Nanobody edits against a molybdenum cofactor carrier

The target is a molybdenum cofactor carrier from Gammaproteobacteria: MAEDGRIPDKYPLIILAESGYRKRTKQNVRDSDATVIIYFDYIYPKGGTELTLLECIKQSKAYLLIDGNEVSIERAAERIYLFCHQNNITTLNVAGPKGVSLPQAHSYTQHVITQMLNKIMNQDQPQT

The starting binder is a nanobody, numbered sequentially along its chain: QVQLQESGGGLVQAGGSLRLSCAASGRGFSLYSMGWYRQAPGKERELVATINRGGSPLYADSVRGRFTIARDNAKNTVYLQMNSLNPEDTAVYYCNADEGIKYGVEGDQYWGQGTQVTVSS

In silico complex, binder last:
Amino acid sequence: MAEDGRIPDKYPLIILAESGYRKRTKQNVRDSDATVIIYFDYIYPKGGTELTLLECIKQSKAYLLIDGNEVSIERAAERIYLFCHQNNITTLNVAGPKGVSLPQAHSYTQHVITQMLNKIMNQDQPQT
Amino acid sequence: QVQLQESGGGLVQAGGSLRLSCAASGRGFSLYSMGWYRQAPGKERELVATINRGGSPLYADSVRGRFTIARDNAKNTVYLQMNSLNPEDTAVYYCNADEGIKYGVEGDQYWGQGTQVTVSS
Repeated sequence: MAEDGRIPDKYPLIILAESGYRKRTKQNVRDSDATVIIYFDYIYPKGGTELTLLECIKQSKAYLLIDGNEVSIERAAERIYLFCHQNNITTLNVAGPKGVSLPQAHSYTQHVITQMLNKIMNQDQPQT
Repeated sequence: QVQLQESGGGLVQAGGSLRLSCAASGRGFSLYSMGWYRQAPGKERELVATINRGGSPLYADSVRGRFTIARDNAKNTVYLQMNSLNPEDTAVYYCNADEGIKYGVEGDQYWGQGTQVTVSS
């Protein structure tokens, strides 16, 4: 679930959050149009992030990789926004480290998703 | 394998209008998301508008309601209608063709050489 929990009326983007369980990872990839994988420097072998990537490949699902140590929050939000638009994505799975193990990573992910959702909401509003 | 040529830039007074065109040559125009980016002096290149393969547009907040992007797949051309121009719209405008990211890797991207738009007060 996205941090703000709201889905704009005109662009229904549904956010799925990864649970850390293998079965839920497989289900979230299956039940989404695409997955965004946020990692920090490395995708460790046999870790949850690698599991998510492997499921995307196995299921032939679109995915986007973002290294949170290399990509600013603003640029990451823009990349995700464009990725969704270009691939007609309405249900997006978001994967990355959980906050208890890497609190700065959780904050990064939270801000990225919030900023991306704000961009969607602004598209639905009239401009002067 | 796509070449892009912009036209339609120029000098216009504030409140005026311009229409940019971008003609594409090469294969597979209909397979790309088409877009316009702009870069003002001292600033990073920024998205202005994009239109996906299905014809759905998307606009930067600063231009929404004033600019309209459209594509004509029969003519391999993308257009940007710019209304109610203000001096902050002054920039070099670049046409972009983008396969996008689908499987974790950037697809092919192509850029035009740019066309100058200058809005005087």

All structures here are computer models, and every effect on binding is predicted from them rather than measured.

Trial 1. After P57T+Y103F, the binder is predicted to lose much affinity relative to the starting design, our first template. In CDR2, P57 only grazes target H85, while Y103 in CDR3 lies against target K61, A62 and Y63. The edits remove a rigid proline and a hydroxyl, but the variant has no reliable bound model to show which matters.

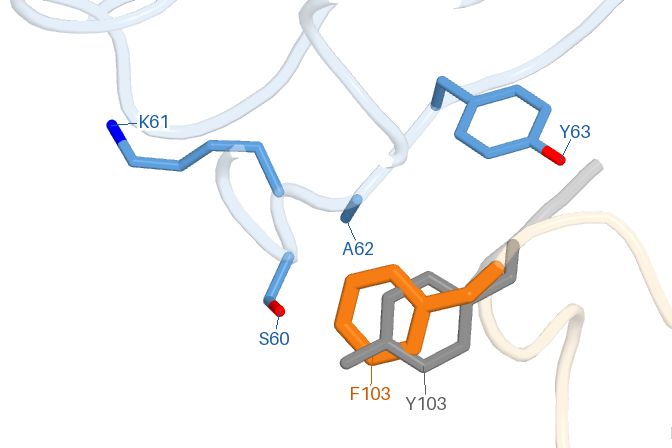
Y103F laid onto the template's pose near target K61, A62 and Y63, with the old side chain gray, the new one orange and the target blue. Here and below, any dashes link polar atoms that lie close in one sampled model; the text goes by what most predictions agree on, which may be fewer bonds.

Trial 2. In silico, L31S+I101V improves affinity, and it becomes the template. Position 31 in CDR1 makes no lasting contact either way. In CDR3, the smaller valine keeps isoleucine's hydrophobic contact with target L64 and F83 and its backbone hydrogen bond to target N87. Binder K102 now rests on target A62 and binder E106 forms a salt bridge with target R79, although binder R53, R64 and Y103 give up hydrogen bonds. The gain may reflect a resettled CDR3.

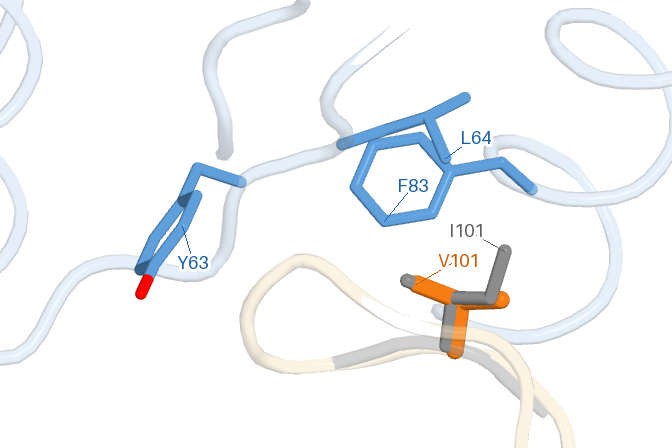
I101V beside target Y63, L64 and F83.

Trial 3. R53S+Y59Q on the binder sends predicted binding up, and both CDR2 edits join the template. Neither arginine nor serine at 53 holds on to the target. Position 59 bonds to target Q123 through its backbone, which glutamine does as well as tyrosine. These unchanged contacts do not explain the gain.

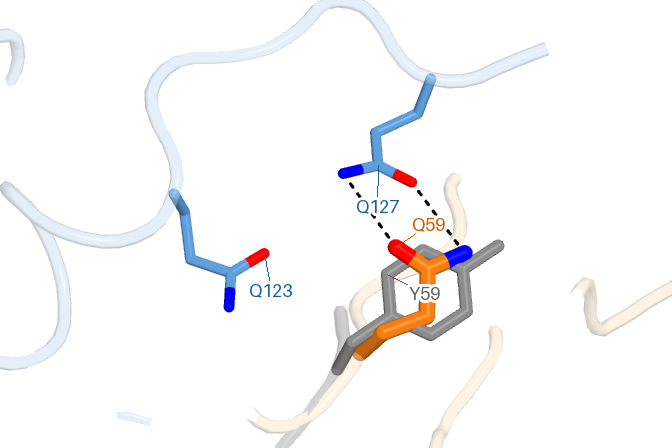
Y59Q beside target Q123 and Q127.

Trial 4. Once K102R+V105A is made in CDR3, the modelled interaction is badly undermined, and no dependable pose emerges. In the template, K102 pairs backbone to backbone with target Y63, and V105 leans on target L65 in the same strand. Alanine may cover that leucine too poorly, or the bulkier head of arginine may disturb the pairing.

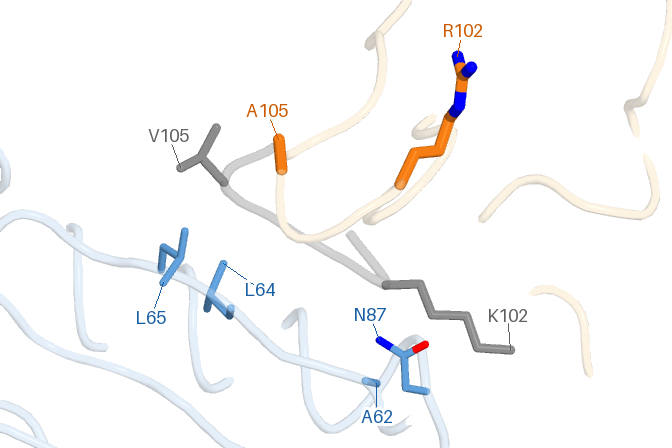
K102R+V105A laid onto the template's pose near target A62, L64, L65 and N87.

Trial 5. S56K+G104S is likely a major setback, with no convincing complex. The backbone of S56 in CDR2 bonds to target H85, and that of G104 in CDR3 pairs with target Y63 and L65. Glycine allows close approach and unusual backbone angles, so serine could spoil the pairing, though the long, charged lysine could also be responsible.

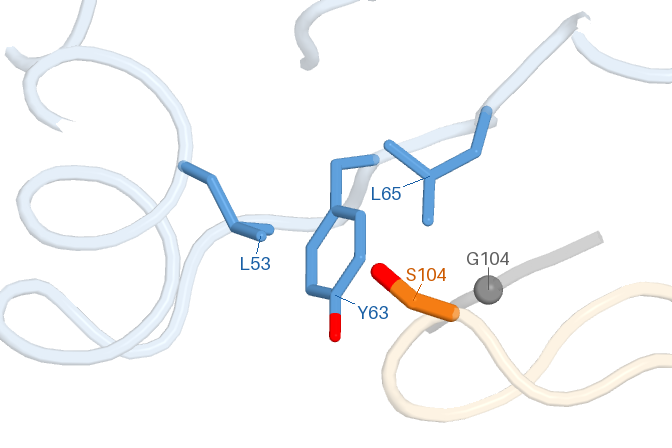
G104S laid onto the template's pose near target L53, Y63 and L65.

Trial 6. After T50S+G104S, the binder is expected to show a large loss in affinity, and its placement is again uncertain. T50 in CDR2 only brushes target L82 and H85, and serine removes just a methyl group. The shared G104S edit points toward the strand pairing, without isolating it as the cause.

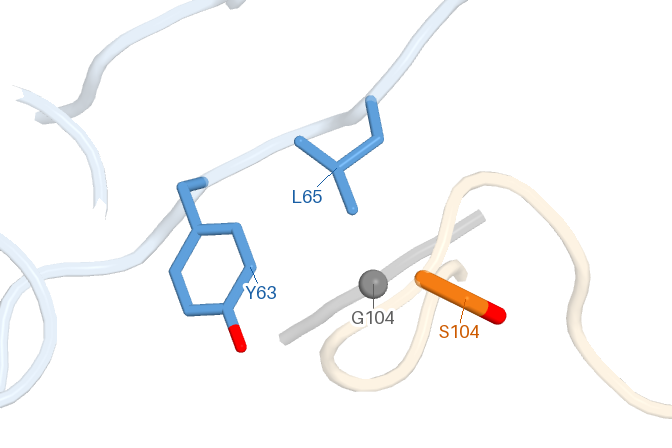
G104S laid onto the template's pose beside target Y63 and L65.

Trial 7. In silico, the V101L+V105I variant's affinity declines steeply, and it finds no trustworthy pose. The template's CDR3 valines meet a hydrophobic patch, V101 on target L64 and F83 and V105 on target L65. Both replacements stay hydrophobic but add a carbon. Since isoleucine fitted at 101 earlier, leucine's different branching or crowding at 105 is a more plausible problem than size at 101 alone.

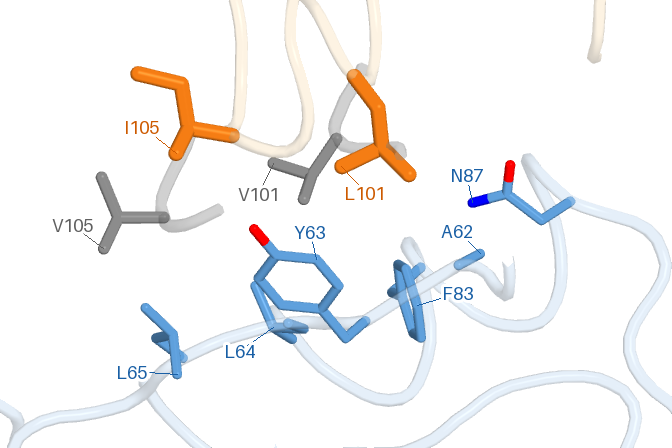
V101L+V105I laid onto the template's pose near target L64, L65, F83 and N87.

Trial 8. T50N+L58T on the binder sends predicted binding far down, with no credible pose. L58 in CDR2 nestles against target Y81, H85 and Q123, and a shorter, polar threonine probably covers those rings less well. Asparagine also puts an amide where T50 skims target L82 and H85.

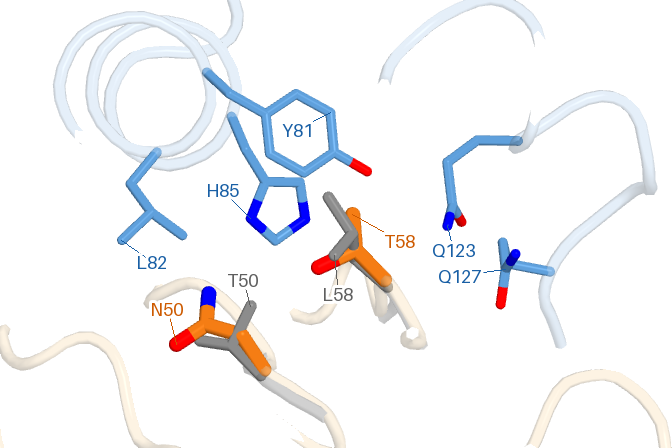
T50N+L58T laid onto the template's pose near target Y81, L82, H85 and Q123.

Trial 9. Once P57Y+Y103F is made, the predicted interaction is weakened. F103 keeps tyrosine's contacts with target K61, A62 and Y63, so the hydroxyl seems unnecessary for that packing. Y57 reaches target H85, Q123 and Q125 only lightly, and binder E106 loses its packing against target R79. The cost could come from giving up proline's stiffness, but the template stays unchanged without either edit being singled out.

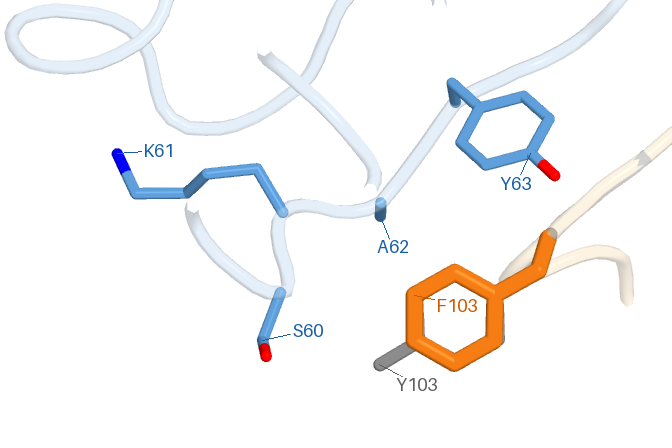
Y103F beside target S60, K61, A62 and Y63.

Trial 10. S33L+E99T is likely an improvement, and it becomes the template. In CDR1, S33 touches only target Q86, whereas leucine spreads across L82, H85 and Q86 on the target helix, plausibly burying more nonpolar surface. Position 99 in CDR3 has no persistent contact before or after. Binder S31 gains a backbone bond to target Q86, and framework L47 settles on target Y81. The gain comes despite lost hydrogen bonds from binder Q59, D61 and D98, and despite binder E44 nearing the like-charged target E74.

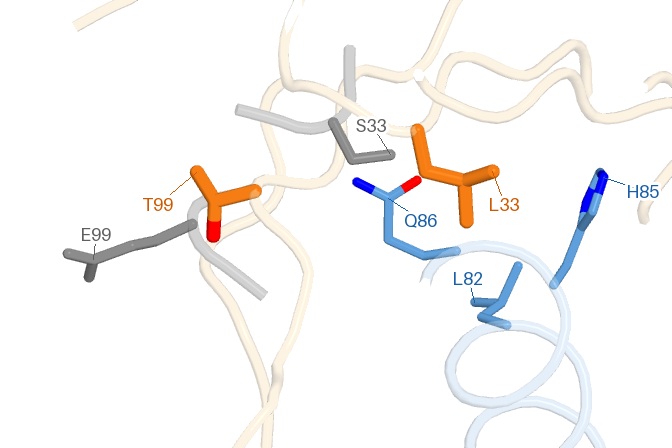
S33L+E99T, shown with target L82, H85 and Q86.

Trial 11. After Q59T+E106H, the binder is predicted to gain affinity, and both edits are carried forward. Q59 makes only glancing contact with target Y81 and Q123, and threonine lets even that go. In CDR3, histidine replaces the salt bridge from E106 with packing against target R79. A flat ring can lie well along arginine, which may be why the charge pair appears dispensable.

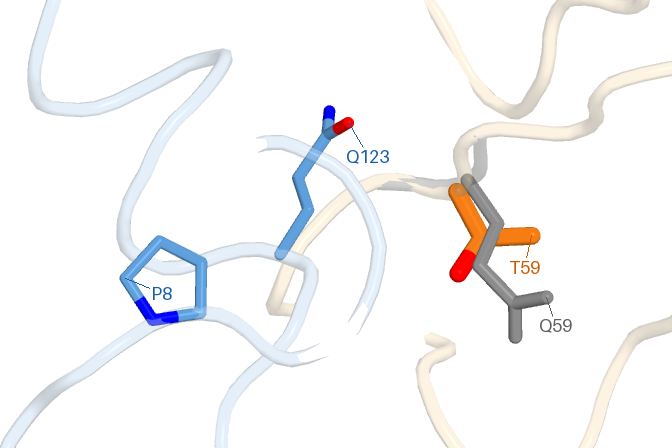
Q59T near target P8 and Q123.

Trial 12. In silico, the L58Y+G104R variant's affinity falls sharply, and its pose is unresolved. L58 now sits among target Y11, Y81, H85 and I120, where tyrosine may be too bulky. Arginine at 104 puts a long, charged side chain where glycine pairs with the target strand. Either could disrupt the fit.

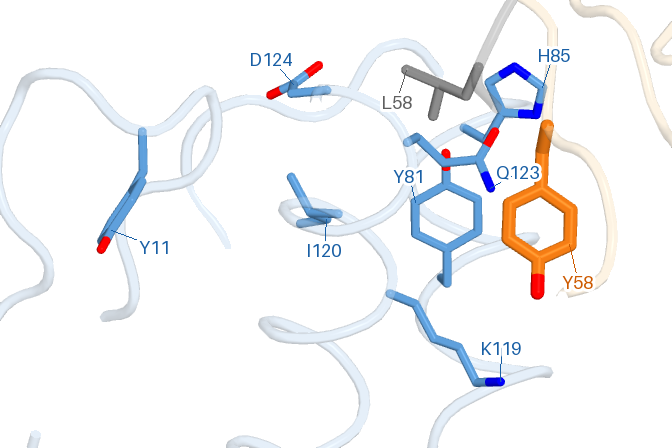
L58Y among target Y11, Y81, H85, I120 and Q123.

Trial 13. L33Y+G104S on the binder lowers expected binding greatly, leaving no well-defined complex. Tyrosine may overfill leucine's place against target L82, H85 and Q86. However, every variant so far that replaces G104 fares this poorly, so the result says little about tyrosine itself.

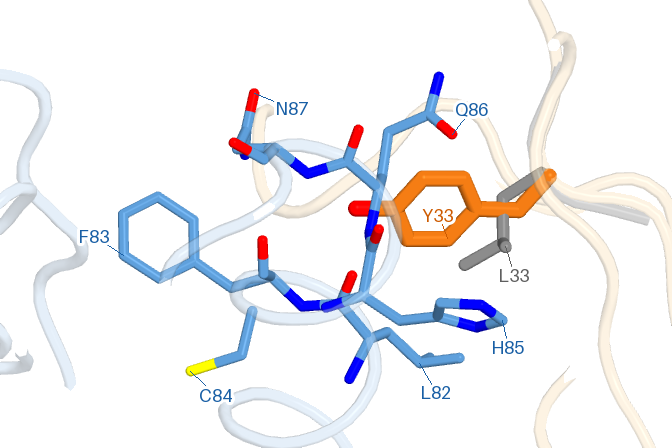
L33Y laid onto the template's pose near target L82, H85 and Q86.

Trial 14. Once D98S+K102R is made in CDR3, the computed interaction is severely weakened. Position 98 trades a faint contact with target L82 for one with Q86. R102 keeps lysine's contacts with target A62 and Y63 and adds a hydrogen bond to target N87, while binder V101 regains its packing on target L64 and F83. Across the interface, though, binder T50 loses its hydrogen bond and packing with target Y81, and binder L58 leaves target Y11. The CDR3 gains may come at the expense of a more valuable CDR2 fit.

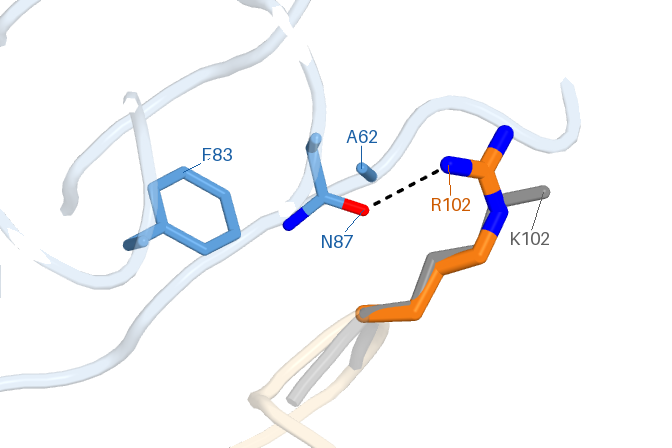
K102R beside target A62, F83 and N87.

Trial 15. P57T+V105P is likely a large setback, and no stable placement is found. P57 lightly touches target H85, and V105 by now only skirts target L64, L65 and R79. Such slight contacts suggest a backbone effect. Proline at 105 removes an amide hydrogen and restricts the chain next to the pairing G104, while threonine at 57 may loosen CDR2.

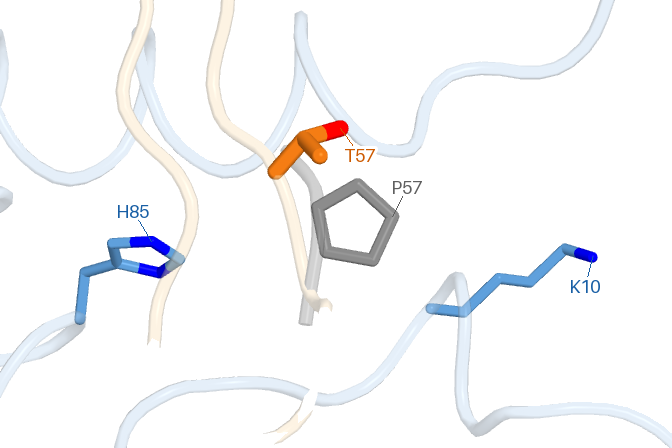
P57T near target K10 and H85.

Trial 16. After L33E+D98S, the binder is expected to lose a great deal of affinity, with no reliable pose. Glutamate brings a charge to the spot where L33 covers target L82, H85 and Q86, which would be costly to bury. D98 has only a marginal contact with target L82, but D98S also appears in the poor result of trial 14, so it may contribute.

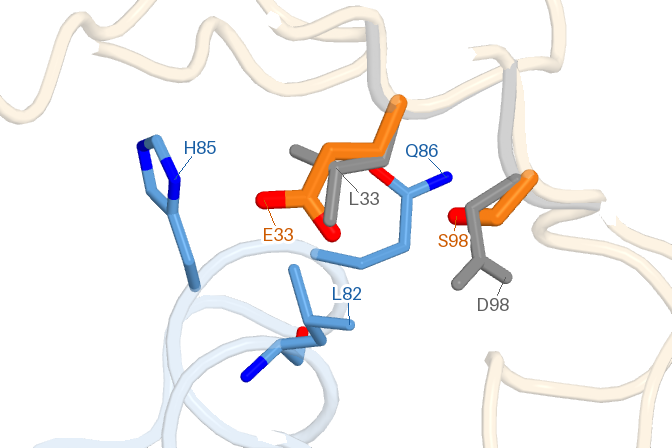
L33E+D98S laid onto the template's pose near target L82, H85 and Q86.

The best design is the template from trial 11, which carries L31S+S33L+R53S+Y59T+E99T+I101V+E106H. It has a confidently modelled interface and is predicted to bind far better than the start. Its sequence is: QVQLQESGGGLVQAGGSLRLSCAASGRGFSSYLMGWYRQAPGKERELVATINSGGSPLTADSVRGRFTIARDNAKNTVYLQMNSLNPEDTAVYYCNADTGVKYGVHGDQYWGQGTQVTVSS

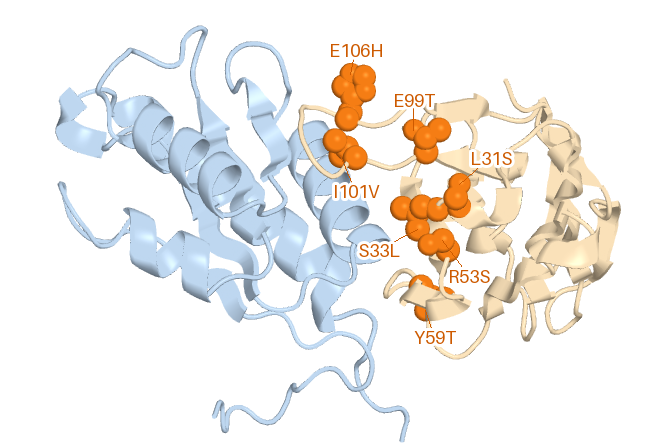
The final complex, with the target pale blue, the binder pale orange and side chains that differ from the start as orange spheres.

The predictions favor a binder that covers the target helix around Y81, L82, H85 and Q86 with medium-sized hydrophobic side chains, here L33, L47 and L58. Small polar residues supply the surrounding hydrogen bonds: binder T50 to target Y81 and H85, binder N52 to target H85 and N88, and the backbones of binder S31, S53 and S56 to target Q86 or H85. Framework R64 bonds to the target backbone at N122 and Q123.

On the target strand, they favor backbone pairing with Y63 and L65 through binder K102 and G104, with an aromatic ring at 103 and compact valines at 101 and 105. Histidine at 106 suits target R79, and positions 53, 59 and 99 do well with small polar side chains.

The changes to avoid, on these predictions, are replacing binder G104, P57 or V105, putting bulkier or polar residues in place of L33 or L58, and altering T50, D98 or K102. Every edit is tested in a pair, so these remain inferences about individual positions.